# Designing a nanobody against formate dehydrogenase

The target is a formate dehydrogenase from Gammaproteobacteria, possibly just one domain of it. Its binding site is mostly helical, with a short stretch of loop.

Target sequence: MRTAEQQLIHMVNQISENNQHGGFDKAAEITSVHLQKFWARSMKKDIVAYLASDGTELSEISKAAVKQL

Starting binder, a 124-residue nanobody: QVQLVESGGGMVQPGGSLRLSCAASGFIFSYYAMAWVRRAPGKGPEWVSTIDAEGDTTYYADSVKGRFTISRDNAKNTLYLQMNSLKPEDTALYYCARFLGFLPGPGSVLADYWGQGTQVTVSS

Structure prediction before any mutation:
Amino acid sequence: MRTAEQQLIHMVNQISENNQHGGFDKAAEITSVHLQKFWARSMKKDIVAYLASDGTELSEISKAAVKQL
Amino acid sequence: QVQLVESGGGMVQPGGSLRLSCAASGFIFSYYAMAWVRRAPGKGPEWVSTIDAEGDTTYYADSVKGRFTISRDNAKNTLYLQMNSLKPEDTALYYCARFLGFLPGPGSVLADYWGQGTQVTVSS
């Protein structure tokens, strides 16, 4: 069973992986817009904090997306 | 394992109302935006409505705006669709979906898990 943090990491990686067809920059943008529109505020805060502290389990597209929040 | 189970479908006359439910299990329901998607006979999937993870912001296809209301109860892990002023063109199999975004092309919705659907039939 995933921890809450692991679940957020999984979700953003899943979203970014499924949006790669337009290339890296477009994938990061689409992923960031999804997080902005559909994630709860606390989830966005938590994934931003994860990137700032560790970030190693986020894909490169996911890191780029989270940086745009 | 992720499960989404729709219910509440049935046969109704034009102008009638139905309320669909989707019971979710096997995942943290409150983390995911959720969608309703419908499939009419002989047609591809059509996005109907989406609700954000907190239930604060709702989105609707133009064809259902003002008639349908999406809602969720995160304490009960349940998604709802209240359908009012039903028309024959609303006849379809209605699916609950775990929403990951919109895609170009037919269906226009990215979702990783879907229910089996519940049939709504509106006949005069």
């Amino acid at each position: 069973m995933r921890t809450a943090e692991q679940q957020l990491i999984h979700m953003v990686n899943q979203i970014s992986e499924n949006n790669q067809h337009g290339g890296f920059d477009k994938a990061a943008e689409i992923t960031s817009v999804h997080l902005q529109k559909f994630w709860a505020r606390s989830m966005k805060k938590d994934i931003v904090a994860y990137l700032a502290s560790d970030g190693t389990e986020l894909s490169e597209i996911s890191k780029a997306a989270v940086k745009q929040l | 394992q992720v499960q989404l189970v729709e219910s509440g479908g049935g046969m109704v006359q034009p102008g009638g109302s139905l309320r669909l439910s989707c019971a979710a299990s096997g995942f943290i329901f409150s983390y995911y935006a959720m969608a309703w998607v419908r499939r009419a006979p002989g047609k591809g999937p059509e996005w109907v409505s989406t609700i954000d993870a907190e239930g604060d912001t709702t989105y609707y296809a133009d064809s259902v705006k003002g008639r349908f209301t999406i809602s969720r109860d995160n304490a009960k892990n349940t998604l709802y669709l209240q359908m009012n002023s039903l028309k024959p063109e609303d006849t379809a199999l209605y699916y609950c979906a775990r929403f990951l975004g919109f895609l170009p092309g037919p269906g226009s919705v990215l979702a990783d898990y879907w229910g089996q659907g519940t049939q709504v039939t509106v006949s005069s």

Numbering is sequential along each chain and follows no antibody scheme. The site includes target A4, Q7, L8, M11, Q14, I15 and N18 on one helical stretch, H34, K37 and F38 on another, loop residues W39 and A40, and helical M43. Of the binder's loops, CDR1 starts out around target M11, CDR2 around target F38, and CDR3 across target Q14, N18, H34 and F38.

All structures and outcomes here are computed, not measured. Each variant mutates the current lead, the best binder so far, and is compared with it.

## L110N

Problem: How does L110N change affinity for the target?

Solution: It is predicted to raise it, and becomes the current lead. In CDR3, both leucine and asparagine rest against target N18. A polar amide may simply be a better neighbour for another amide.

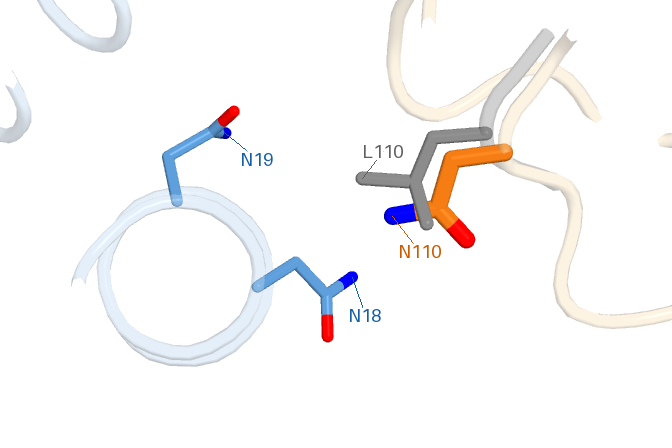
L110N beside target N18 and N19, with the old side chain gray, the new one orange and target residues blue. Each close-up shows one of several predicted models, with close polar atoms joined by dashes; the text goes by what most predictions agree on, which may be fewer bonds.

## D52H

Problem: What is the effect of D52H on binding?

Solution: Strongly negative, by prediction. The CDR2 aspartate lies against target F38, while the histidine variant has no reliable placement, leaving the cause unclear.

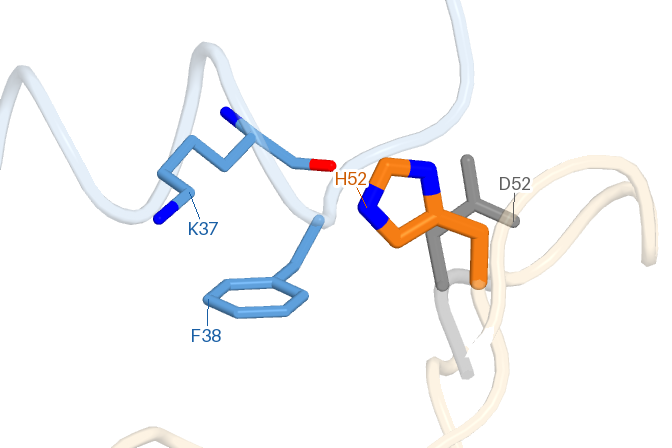
D52H with target K37 and F38.

## Y59L

Problem: Is Y59L likely to gain or lose affinity?

Solution: It is expected to lose a great deal. The CDR2 tyrosine touches target F38, and with leucine no convincing complex emerges. Contact between aromatic rings may matter here.

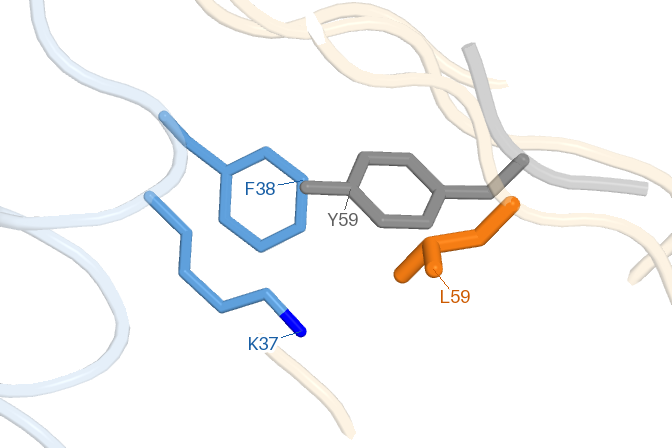
Y59L with target K37 and F38.

## Y31F/D52H/D56E

Problem: How does Y31F/D52H/D56E change affinity?

Solution: Predicted affinity rises, and all three mutations join L110N in the current lead. In CDR1, F31 keeps tyrosine's contacts with target Q7, L8, M11 and M43 and adds A4, a largely nonpolar patch that may suit a ring without a hydroxyl. In CDR2, H52 reaches beyond target F38 to W39 and A40, hydrogen-bonding to the W39 backbone. Binder D56 grazes target R41, whereas E56 has no lasting contact.

No single mutation can take the credit. Since D52H alone fares badly, its effect appears to depend on its companions.

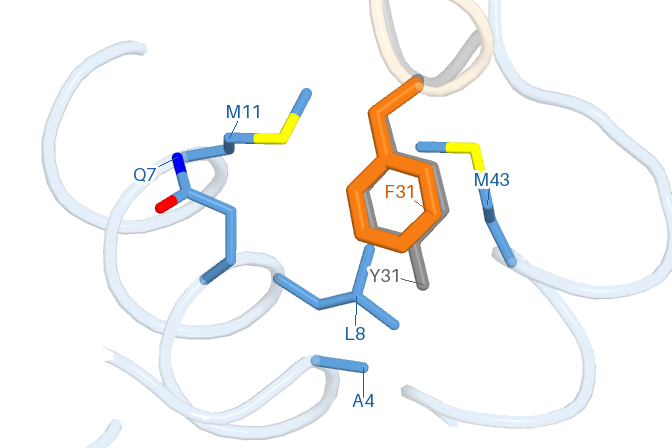
Y31F with target A4, Q7, L8, M11 and M43.

## Y59V

Problem: What is the effect of Y59V on binding?

Solution: The predicted effect is sharply negative. Binder Y59 now lies against target K37 and F38, and the valine variant cannot be placed with confidence. A short, branched side chain probably cannot cover that surface.

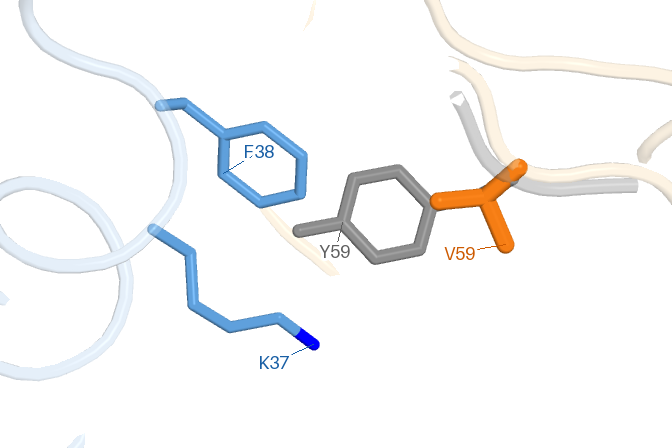
Y59V with target K37 and F38.

## G101R

Problem: Is G101R likely to gain or lose affinity?

Solution: A large loss is predicted. This CDR3 glycine only brushes target H34, and arginine leaves the binding arrangement uncertain. The loop may need glycine's small size or backbone freedom.

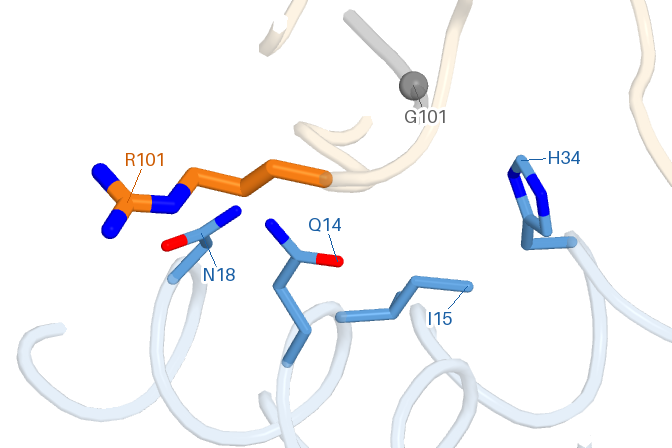
G101R overlaid on the earlier design's pose, with target Q14, I15, N18 and H34.

## N110I

Problem: How does N110I change affinity?

Solution: It lowers modelled affinity. In the current lead, N110 both touches and hydrogen-bonds to target N18. Isoleucine keeps the contact, but its hydrocarbon side chain cannot make the bond. A new contact between binder P104 and target H21 apparently does not compensate.

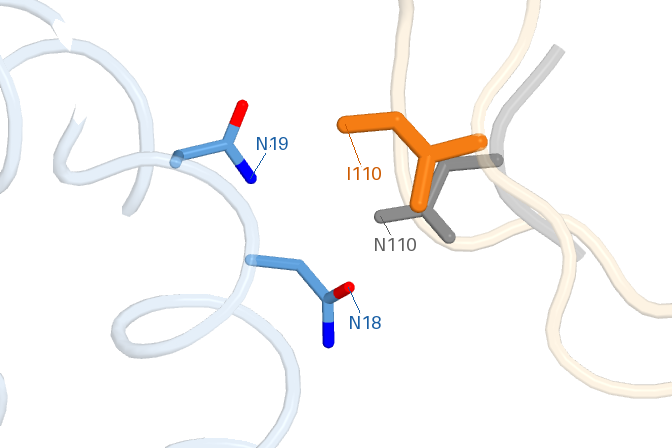
N110I with target N18 and N19.

## S30D

Problem: What does S30D do to binding?

Solution: It greatly weakens predicted binding. Serine and aspartate at this CDR1 position both just skim target M43, so the contacts do not explain the drop.

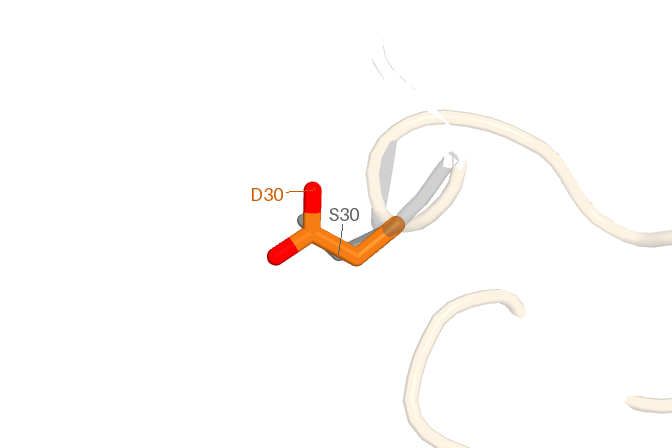
S30D, with no target residue near enough to draw.

## H52V

Problem: Is H52V likely to gain or lose affinity?

Solution: It is expected to lose heavily. Valine still meets target F38 but gives up histidine's contacts with target W39 and A40, including the backbone hydrogen bond. Binder N110 also loses its packing against target N18. Histidine's reach and polar ring nitrogens plausibly both contribute.

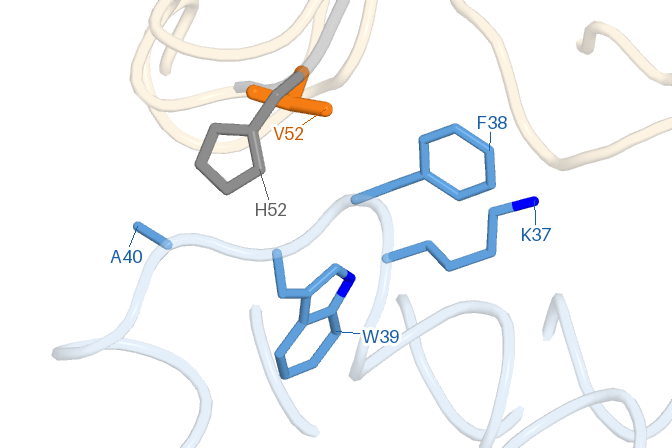
H52V with target K37, F38, W39 and A40.

## H52D/T57S/N110I

Problem: How does H52D/T57S/N110I change affinity?

Solution: Computed affinity falls. Back to aspartate, position 52 retains only target F38, while I110 touches target N18 without a hydrogen bond. Neither threonine nor serine at CDR2 position 57 steadily engages the target. The lost bonds to target W39 and N18 are plausible causes, though their shares cannot be separated.

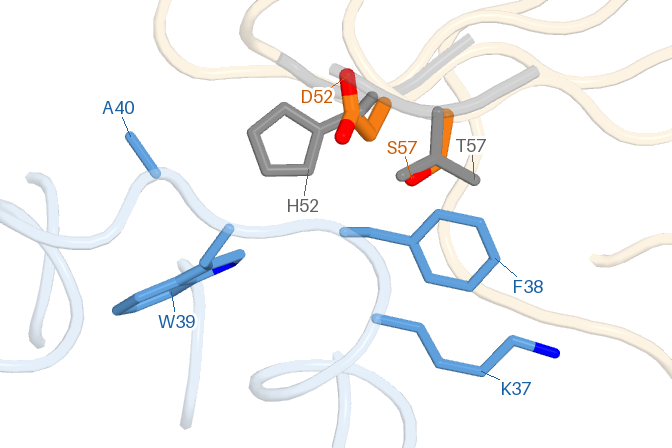
H52D/T57S with target K37, F38, W39 and A40.

## Y59M

Problem: What is the effect of Y59M on binding?

Solution: Strongly negative, as modelled. Tyrosine's contacts with target K37 and F38 give way to an uncertain complex. Flexible methionine fails as leucine and valine do, suggesting that hydrophobicity alone cannot replace the tyrosine ring.

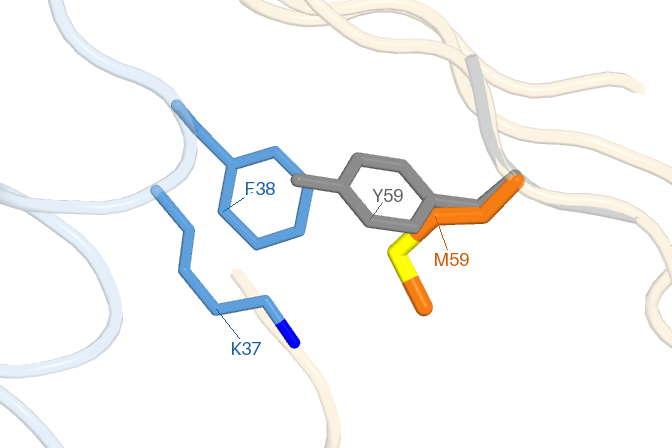
Y59M overlaid on the earlier design's pose, with target K37 and F38.

## F31Y/Y32I/D112R

Problem: Is F31Y/Y32I/D112R likely to gain or lose affinity?

Solution: A steep loss is predicted, with no dependable bound structure. In the current lead, F31 covers the patch around target L8, neighbouring Y32 touches target M11 and hydrogen-bonds to target Q7, and CDR3's D112 hydrogen-bonds to target Q14. Isoleucine cannot form tyrosine's bond, and arginine reverses aspartate's charge while adding bulk. Any of the mutations could contribute.

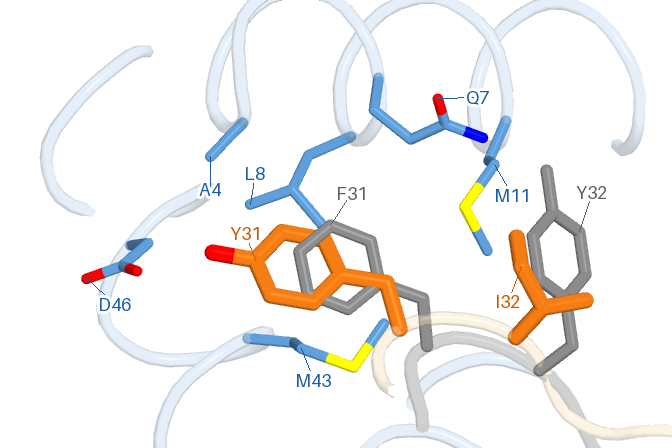
F31Y/Y32I with target A4, Q7, L8, M11, M43 and D46.

## A53V

Problem: How does A53V change affinity?

Solution: It raises predicted affinity and joins the current lead. This CDR2 position keeps its backbone-to-backbone hydrogen bond with target F38, and valine adds packing against target F38, W39 and A40. The extra methyl groups probably fill available space, apparently outweighing the loss of a backbone hydrogen bond between binder L100 and target H34.

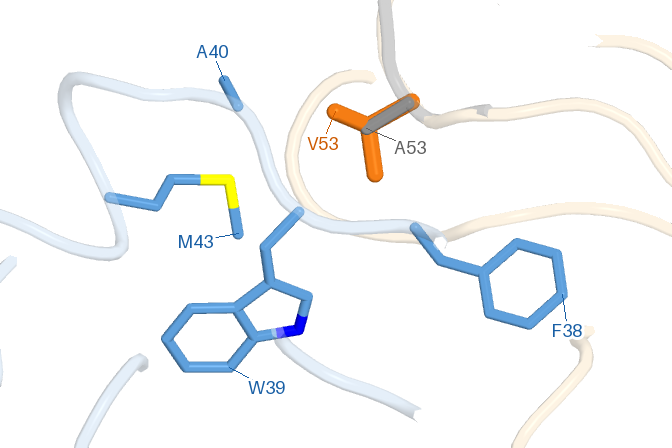
A53V with target F38, W39, A40 and M43.

## Y32S

Problem: What is the effect of Y32S on binding?

Solution: The prediction is strongly negative. Serine loses tyrosine's hydrogen bond to target Q7 and scarcely reaches target M11, so a hydroxyl on a short side chain seems insufficient. Binder F31 also loses target M11, and binder D112 its bond to target Q14, suggesting that Y32 helps seat the wider interface.

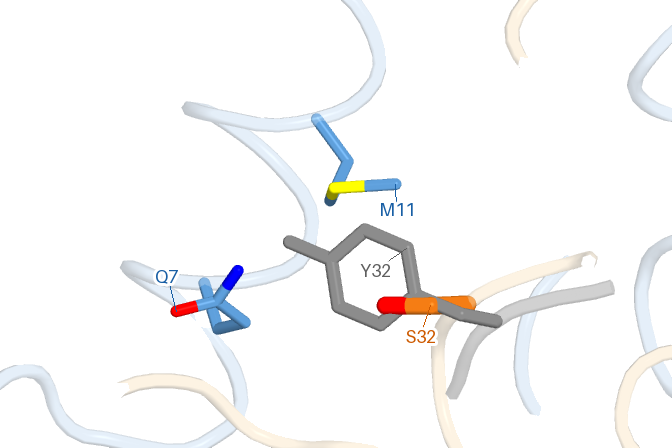
Y32S with target Q7 and M11.

## F31Y/Y32S/L100Y

Problem: Is F31Y/Y32S/L100Y likely to gain or lose affinity?

Solution: It is expected to lose a great deal, and its placement is unresolved. The mutations alter the CDR1 rings around target Q7 and M11 and enlarge CDR3's L100, which sits against target Q14 and I15. Y32S is damaging alone, so this says little about the other two.

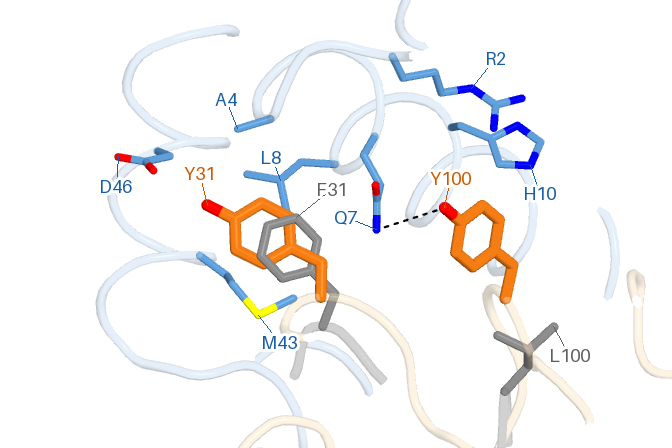
F31Y/L100Y with target residues including A4, Q7, L8 and M43.

## F31Y/L100F/N110S

Problem: How does F31Y/L100F/N110S change affinity?

Solution: Predicted affinity drops sharply, and no reliable complex emerges. The variant restores a hydroxyl at the position facing target L8, puts a ring where leucine meets target Q14 and I15, and shortens the partner of target N18. Crowding or lost reach could be responsible, but neither is isolated.

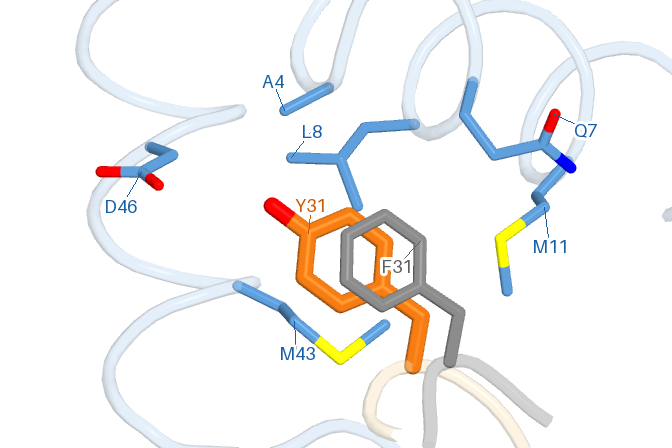
F31Y with target A4, Q7, L8, M11, M43 and D46.

## H52F

Problem: What does H52F do to binding?

Solution: It severely weakens modelled binding. Histidine now touches target F38 and W39 and hydrogen-bonds to the W39 backbone, while the phenylalanine variant has no trustworthy placement. Its larger ring lacks nitrogens to make that bond, so aromatic character alone seems inadequate.

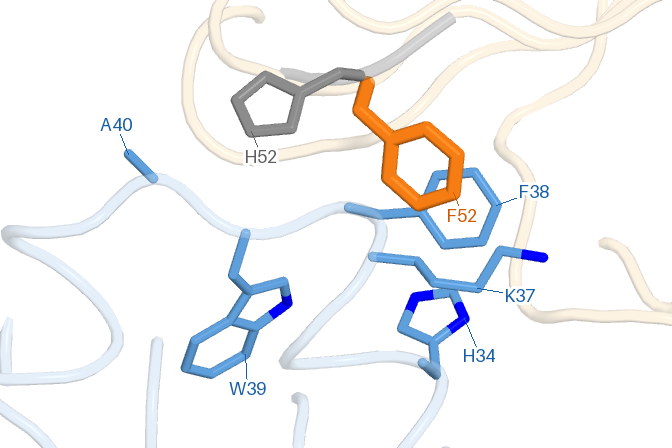
H52F overlaid on the earlier design's pose, with target H34, K37, F38, W39 and A40.

## L100Y/G101S/N110T

Problem: Is L100Y/G101S/N110T likely to gain or lose affinity?

Solution: A large loss is predicted. In the current lead, L100 meets target Q14 and I15, G101 grazes target H34, and N110 touches target N18. The variant's contacts cannot be established. Added bulk and reduced flexibility may distort CDR3, though no one mutation can be blamed.

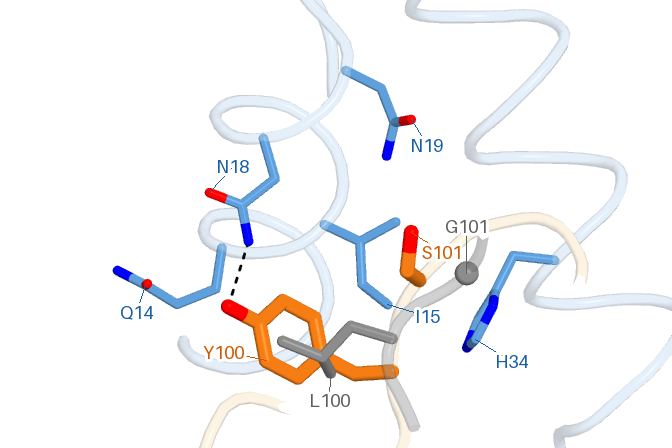
L100Y/G101S with target Q14, I15, N18, N19 and H34.

## The final design: Y31F/D52H/A53V/D56E/L110N

The best design overall is the lead established by A53V. It is predicted to bind far better than the start, with a confidently modelled interface.

Final sequence: QVQLVESGGGMVQPGGSLRLSCAASGFIFSFYAMAWVRRAPGKGPEWVSTIHVEGETTYYADSVKGRFTISRDNAKNTLYLQMNSLKPEDTALYYCARFLGFLPGPGSVNADYWGQGTQVTVSS

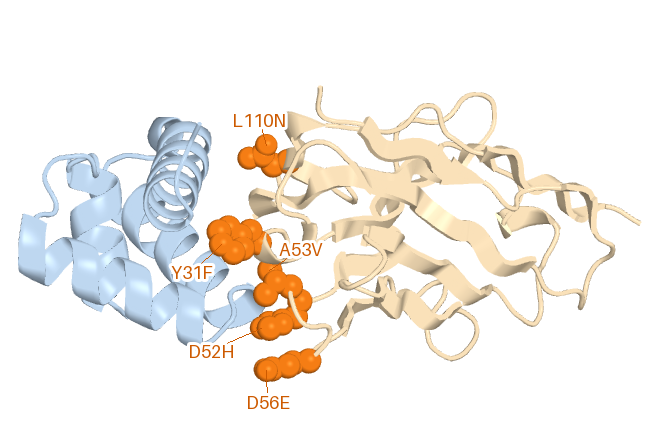
The final complex, with the target pale blue, the binder pale orange and side chains that differ from the start as orange spheres.

## What this target wants from a binder

The predictions favor close packing around target F38, supplied by binder A33, T50, H52, V53, Y59 and F99, with E54 against target A40. They prefer tyrosine at 59 and a compact hydrophobic valine at 53. At 52 they favor a histidine that hydrogen-bonds to the target W39 backbone, though it succeeds here only alongside F31 and E56.

Along the helix carrying target Q7 to N18, they favor binder F31 on the nonpolar patch, Y32 bonding to target Q7, and a polar asparagine at 110 beside target N18. Binder L100 and D112 both engage target Q14, but neither is tested alone.

The predictions argue against nonaromatic hydrophobic replacements for binder Y59, shrinking Y32, giving up the hydrogen bond at 52, and placing isoleucine at 110, arginine at 101 or aspartate at 30.